Reading a nanobody interface with an HNH endonuclease

We begin with a nanobody that sits against the strands of an HNH endonuclease, touching it with all three CDR loops and most extensively with CDR3. Every structure and binding outcome here is a computational prediction, and none comes from an assay.

The target, which may be one domain of the protein: MNKTNRHGLSRSVPADVKREVRQRCGFGCVICGFAFYEYEHFAPDYVDATEHDPKGMTLLCSQCNQKRARGRLSAHSVALANANPKCLERGFASEMFDFHSDPIEIVFAGVTFYNCKHLIVVNERPILSVEPSLGGDSPVMLSGIFCDSVGRETLYITENEWSVDADYWDVDCEGPRITIRSAPRQITLVLRLNSPKGIVIERIDMLFEGVRFIGNKDELKFSFDGIHWRKWIGCSVENCMIGIAISSSHVAANDSIYELEV

The starting nanobody: QVQLQESGGGLVQAGGSLRLSCAAAGRTFGHYTIGWFRQAPGKEREFVGTMRWRSGSTYYADSVKGRFIISRDNAKNTVYLQMNSLKPEDTAVYYCAAKRPLARLTGEFDYWGQGTQVTVSS

In silico complex, binder last:
Amino acid sequence: MNKTNRHGLSRSVPADVKREVRQRCGFGCVICGFAFYEYEHFAPDYVDATEHDPKGMTLLCSQCNQKRARGRLSAHSVALANANPKCLERGFASEMFDFHSDPIEIVFAGVTFYNCKHLIVVNERPILSVEPSLGGDSPVMLSGIFCDSVGRETLYITENEWSVDADYWDVDCEGPRITIRSAPRQITLVLRLNSPKGIVIERIDMLFEGVRFIGNKDELKFSFDGIHWRKWIGCSVENCMIGIAISSSHVAANDSIYELEV
Amino acid sequence: QVQLQESGGGLVQAGGSLRLSCAAAGRTFGHYTIGWFRQAPGKEREFVGTMRWRSGSTYYADSVKGRFIISRDNAKNTVYLQMNSLKPEDTAVYYCAAKRPLARLTGEFDYWGQGTQVTVSS
Repeated sequence: MNKTNRHGLSRSVPADVKREVRQRCGFGCVICGFAFYEYEHFAPDYVDATEHDPKGMTLLCSQCNQKRARGRLSAHSVALANANPKCLERGFASEMFDFHSDPIEIVFAGVTFYNCKHLIVVNERPILSVEPSLGGDSPVMLSGIFCDSVGRETLYITENEWSVDADYWDVDCEGPRITIRSAPRQITLVLRLNSPKGIVIERIDMLFEGVRFIGNKDELKFSFDGIHWRKWIGCSVENCMIGIAISSSHVAANDSIYELEV
Repeated sequence: QVQLQESGGGLVQAGGSLRLSCAAAGRTFGHYTIGWFRQAPGKEREFVGTMRWRSGSTYYADSVKGRFIISRDNAKNTVYLQMNSLKPEDTAVYYCAAKRPLARLTGEFDYWGQGTQVTVSS
């Protein structure tokens, strides 16, 4: 099938153009602020575009994009929203996780968690916690926090709503993945949505409470000093109040060091 | 880091009303949970209420529910505690506190203000 417009322009948008549009829009739909969007031409519309000019492109969620396609939302209205994007106005982009499994499955790099209240705890502060829902559409409520490699908080989860600050360097929300970069080619988090079962942390490089975490699909490792590493490879943690408890070596001058119970 | 400053304390007669303010410097409240606590002389610090900044969701201790209302002003990065139908047992130093997303397992808040005195005369 031919995937070009009347001017021979492919629908495929170059990665650098996509990044410029994401950064200008604050990583979400310019109208509603949801971190679920497509890259859309609006000045001019794609059918008339001769190039992928980031200044004439924006981010629209599926609903807003369908309104454009069906004549229920004008290019002028999109241009107004593009000039004052919702995510920049409020300071963040966000969306809800869709959890309808009990237990939910949380894959944290090389470690899979089921039925744990606090998945990983560092110096008494959890990274991820799961609580029963007392009401509403989901049986569970996920809370969480992620940081980049220098300890800046990047992604927050509150009662199944995840959010990212609109002024971070780059947050790419395409397909089932959220990819956070601190600089070109410097990925700090890849989180894959696995709705309705849970989520998968496919890649992580973060500093949290003085502990460095590095992980991929196969392993999760951590270090207190960046030199000595402990790791988990393809294991499960089930039915724990606290799945993994870590005390930093700096704190351990006065505290116990926890070992994993995997 | 966040620096918190309470204001609005003072002397008020029983049945009266008073509004406390808590302003933050350093960072916006954004993702934080904001709490109000109080401590009468010789007593342990007592929970009064909380608000999740983003959602506006509130939760109150039974002793103040229906009388105290927590609210916010995003533009001023300020949390308020409206105290109505005040009783002499509400006399205490009132503290504003904030905690980062995902509280420590101890439940402790990360940042505390210096407190403001509220005195309710009979």

Numbering runs sequentially along each chain, with no antibody scheme. In the binder's CDR3, L102 rests on target P126, S143, G144 and I145, and L105 on target H118, V121 and P126. Both also make backbone hydrogen bonds. Binder R100 and R104 reach target glutamates but crowd the positive target R125, which pairs with binder D110. Binder H31 and P101 lie against target Y156, while CDR2 contributes R52 and R54. Each variant is built on the best design so far, which we call the baseline.

First come H31->V, R52->Y and P101->W. Computationally, this binder compares unfavorably with the baseline. The edits remove the groups that bond to target D165 and E159, and put a large ring beside target Y156. No reliable pose emerges, so we cannot say which matters.

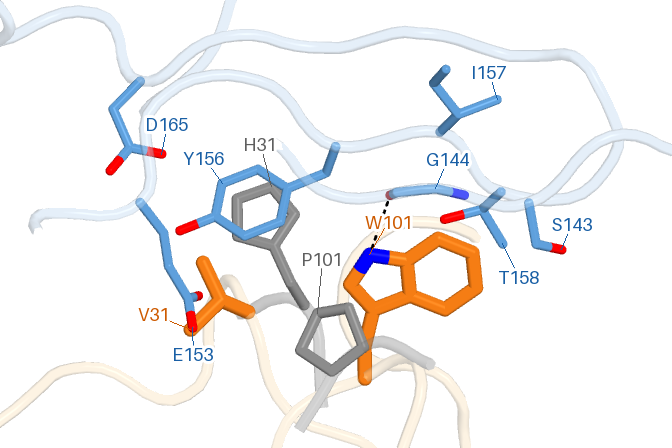
P101->W and H31->V near target Y156, T158 and D165, with old side chains gray, new ones orange and target residues blue. Only one of the repeated predictions is pictured each time, with dashes for its possible hydrogen bonds; the discussion ignores those that don't recur across predictions.

When R52->H, P101->V and L105->Y are introduced, predicted binding is weakened. Binder R52 again gives up its salt bridge to target E159, and tyrosine may be bulky for the leucine's place by target H118, V121 and P126. With the placement uncertain, both explanations are guesses.

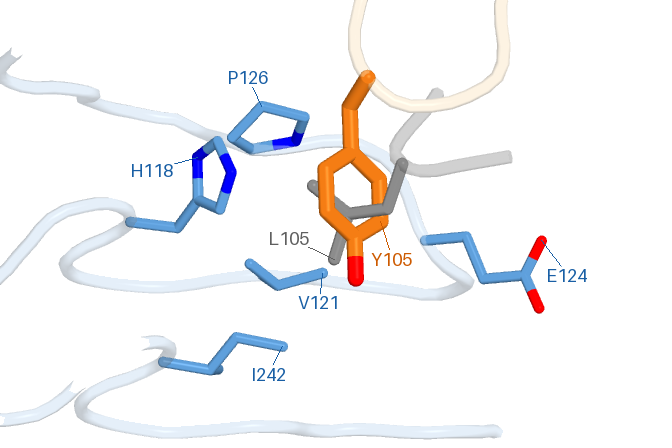
L105->Y beside target H118, V121, E124 and P126.

The next variant carries P101->Y and T106->S, and its predicted binding is judged better. Where proline touched target Y156, tyrosine lies along target S143, T158 and E159 and hydrogen-bonds to E159. Position 106 makes no lasting contact either way, so the tyrosine is the likelier cause, though it is not tested alone. Elsewhere, binder R27 gains a hydrogen bond to target Y156, while the salt bridges to target E209 and the backbone bond of binder L102 drop away. Both edits enter the baseline.

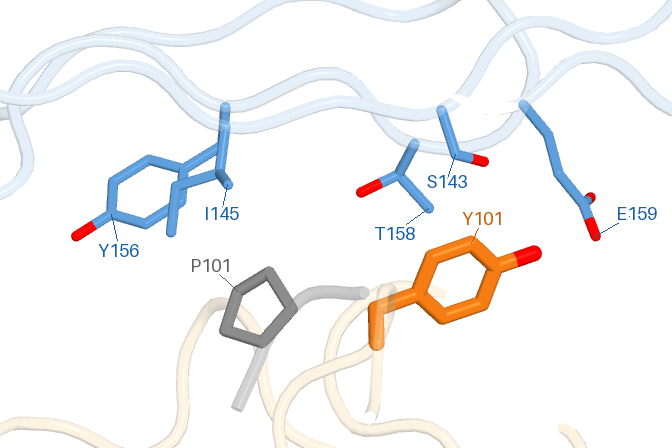
P101->Y among target S143, Y156, T158 and E159.

With R100->L and D110->R, the binder compares very unfavorably in the computation. Binder R100 had paired with target E153, and D110 with target R125. Both pairs are removed, and the new arginine could repel R125, although we have no dependable structure to confirm that.

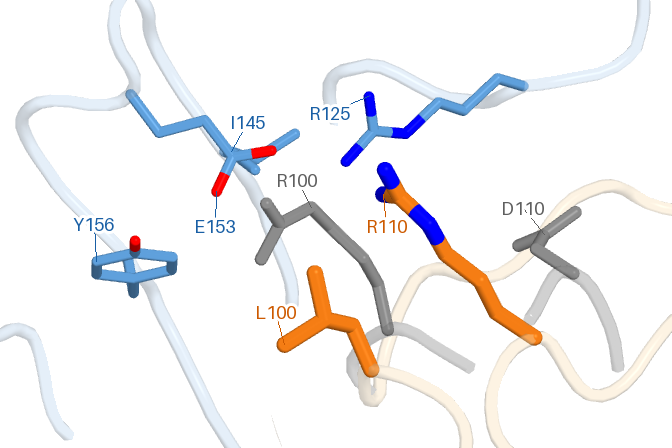
R100->L and D110->R near target R125, I145 and E153.

Introducing R52->E and L102->F greatly weakens predicted binding. Glutamate reverses a charge that was paired with target E159. Phenylalanine must fit where leucine lay against target P126, I127, S143 and G144. Repulsion and crowding are both plausible, but the complex is too uncertain to separate them.

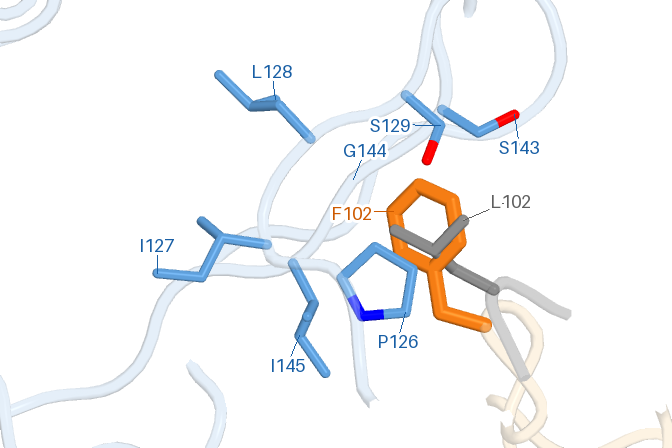
L102->F beside target P126, I127, S143 and G144.

Now take H31->I with R100->L. Predicted binding is judged equivalent, and the baseline stays. Isoleucine keeps the contact with target Y156, and leucine trades the salt bridge to target E153 for its own contact with Y156. So the binder can apparently do without arginine at 100, which casts suspicion on D110->R in the earlier pairing.

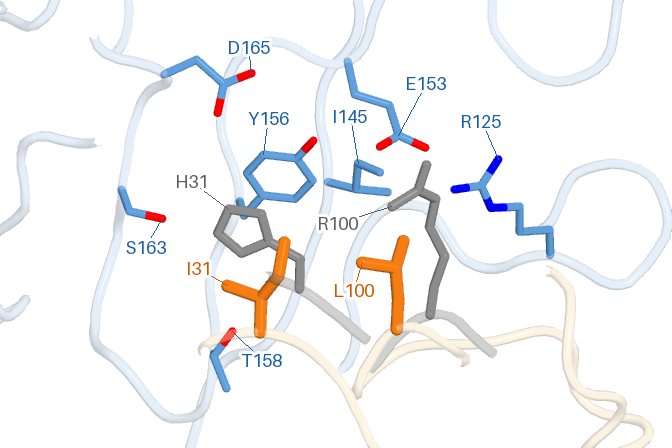
R100->L and H31->I around target E153, Y156 and T158.

Computationally, the binder carrying T28->I and L102->F fares far worse than the baseline, and it cannot be placed with confidence. Binder T28 had no stable contact to lose, whereas L102 sits in the heart of the interface. Two large losses now share the phenylalanine, suggesting that this spot suits a smaller, branched side chain.

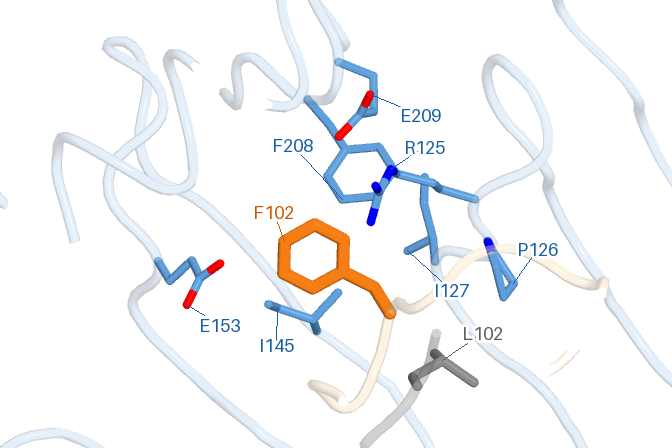
L102->F near target R125, P126, I127 and I145.

When H31->D, K99->D and R100->Y go in together, predicted binding improves greatly. Binder D31 stays against target Y156 and hydrogen-bonds to target T158. Binder K99 had no steady partner, but D99 forms a salt bridge with target R125. Binder Y100 lies against target R125, I145 and E153, with a hydrogen bond to E153. Nearby, binder Y32 also engages E153, and binder R54 switches its salt bridge from target E161 to D165.

Notice that two positive charges leave the loop facing R125 and a negative one arrives. That complementarity probably helps, though the credit belongs to the set. All three edits are carried forward.

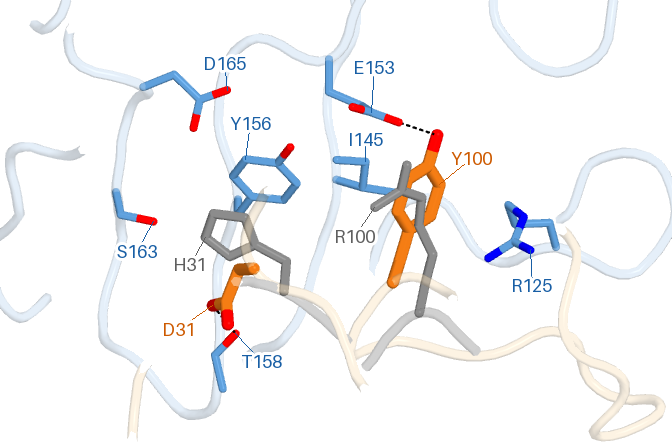
R100->Y and H31->D near target R125, I145, E153, Y156 and T158.

We turn to T28->H, R104->Y and L105->K, whose predicted binding is judged far worse. In the baseline, binder R104 hydrogen-bonds to the backbone of target N123 and again pairs with target E209. Tyrosine cannot make that salt bridge, and lysine at 105 brings charge to a largely nonpolar patch around target V121 and P126. Either could hurt, but no trustworthy pose shows us how.

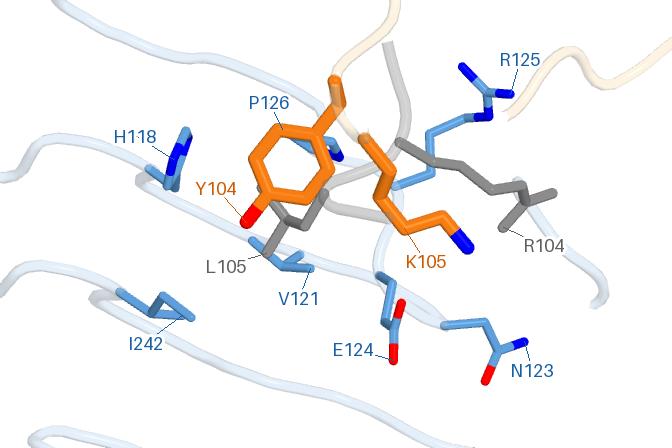
R104->Y and L105->K laid onto the earlier design's pose, by target V121, N123, E124 and P126.

The binder with R54->S and D99->E compares very poorly in the prediction, and its position becomes uncertain. Binder R54 had spanned target F92 and Y156, bonding to target S163 and D165, and serine is probably too short to do that. Glutamate at 99 keeps the charge facing target R125 but changes its reach, so it may contribute too.

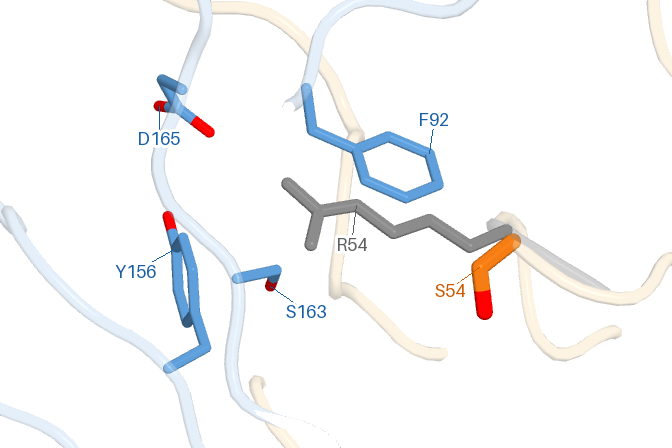
R54->S laid onto the earlier design's pose, near target F92, Y156, S163 and D165.

When G30->L and Y100->R are introduced, modelled binding is weakened. Binder L30 gains a contact with target F92, where glycine only grazed target Y156. Arginine at 100 keeps the tyrosine's neighbors and forms a salt bridge with target E153, but puts positive charge beside target R125. Binder R54 also loses its bridge to target D165. Repulsion may be part of the cost, and an added salt bridge clearly does not guarantee a gain.

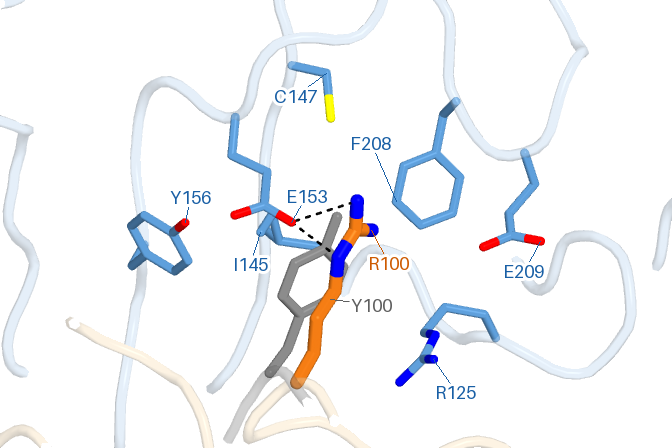
Y100->R among target R125, I145, E153 and F208.

For Y100->V with R104->M, predicted binding is judged far worse. Valine lacks the ring and hydroxyl that engaged target R125, I145 and E153. Methionine lacks the polar tip that reached target N123 and E209. The pose is unreliable, so these are inferences from the old contacts.

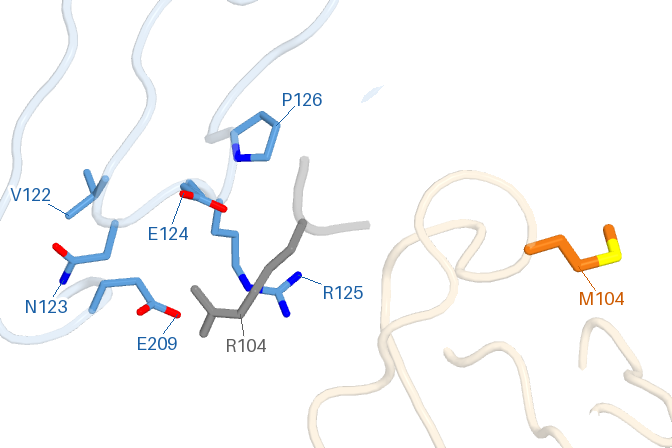
R104->M laid onto the earlier design's pose, beside target N123, E124, R125 and E209.

Computationally, the binder carrying Y32->W and A103->V compares favorably with the baseline. Position 32 gives up its hydrogen bond to target E153 and settles against target Y156. Valine, like alanine before it, only brushes target R125 and P126. Binder Y100 adds contacts with target Y156 and F208, and binder R52 pairs with target E161, while binder L102 loses touch with target L128. A closer aromatic cluster may explain the gain, and both edits are kept.

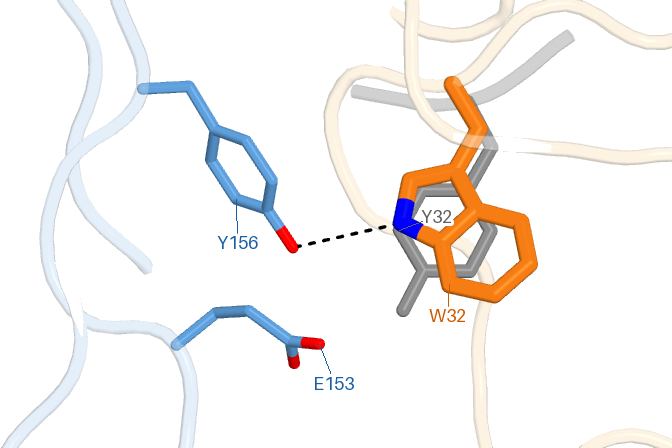
Y32->W beside target E153 and Y156.

Introducing D31->E, R54->N and L102->P sharply weakens predicted binding, leaving no credible pose. Glutamate lengthens the side chain that bonds to target T158, and asparagine cannot form the salt bridge to target D165. Proline constrains the backbone at 102, which in this baseline hydrogen-bonds to target R125. Any of them could be responsible.

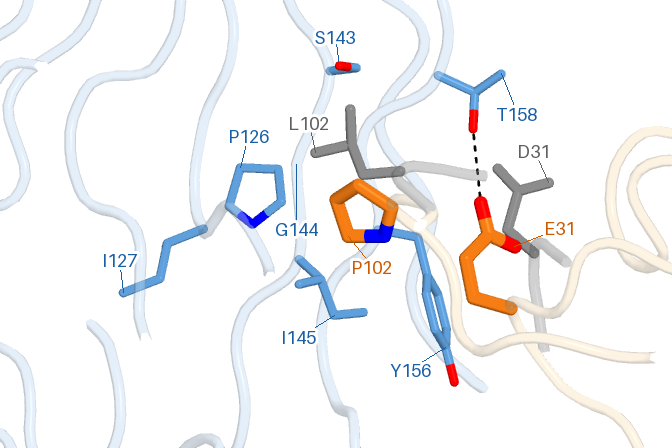
L102->P and D31->E near target P126, I127, G144, Y156 and T158.

The D31->G and Y100->W variant is judged far worse in predicted binding. Glycine lets go of target Y156 and T158. Tryptophan keeps most of the tyrosine's neighbors but loses target F208 and the hydrogen bond to target E153. Binder W32 also leaves Y156, and binder R52 shifts from target E161 to E159. The losses seem to spread through the cluster, though neither edit can be blamed alone.

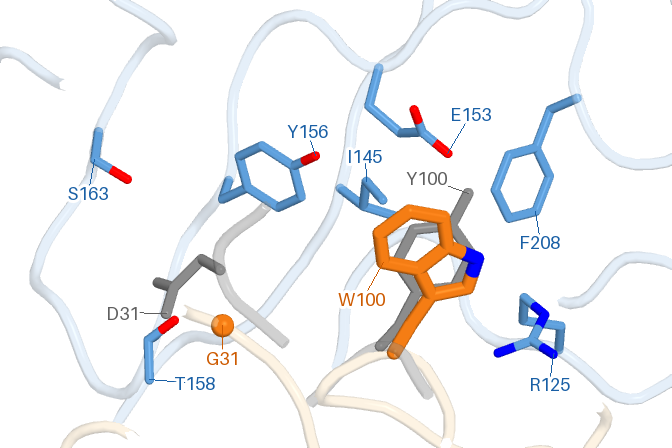
Y100->W and D31->G around target R125, E153, Y156, T158 and F208.

The best design overall therefore carries H31->D, Y32->W, K99->D, R100->Y, P101->Y, A103->V and T106->S. It is predicted to bind far better than the start, with a confidently modelled interface.

Its sequence: QVQLQESGGGLVQAGGSLRLSCAAAGRTFGDWTIGWFRQAPGKEREFVGTMRWRSGSTYYADSVKGRFIISRDNAKNTVYLQMNSLKPEDTAVYYCAADYYLVRLSGEFDYWGQGTQVTVSS

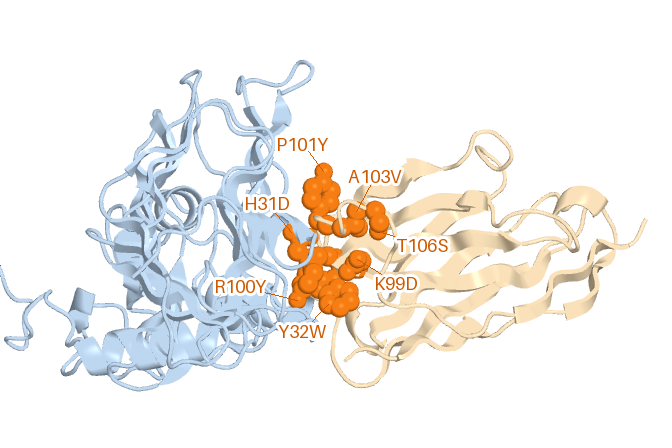
The whole final complex, with the target pale blue, the binder pale orange and side chains that differ from the start as orange spheres.

So what does this target want? The predictions favor acidic binder residues at 99 and 110, facing target R125, and tyrosines at 100 and 101, which combine broad contact with hydrogen bonds to target E153 and E159. Around target Y156 they favor aspartate at 31, bonding to target T158, and tryptophan at 32. They favor keeping leucines at 102 and 105 on either side of target P126, and arginines at 52, 54 and 104 to reach target E161, D165 and E209.

They disfavor added positive charge at 100 or 110, phenylalanine or proline at 102, tyrosine or lysine at 105, and shorter side chains at 54. Because the edits always come in groups, these preferences are best read as supported combinations, with the share of each residue still uncertain.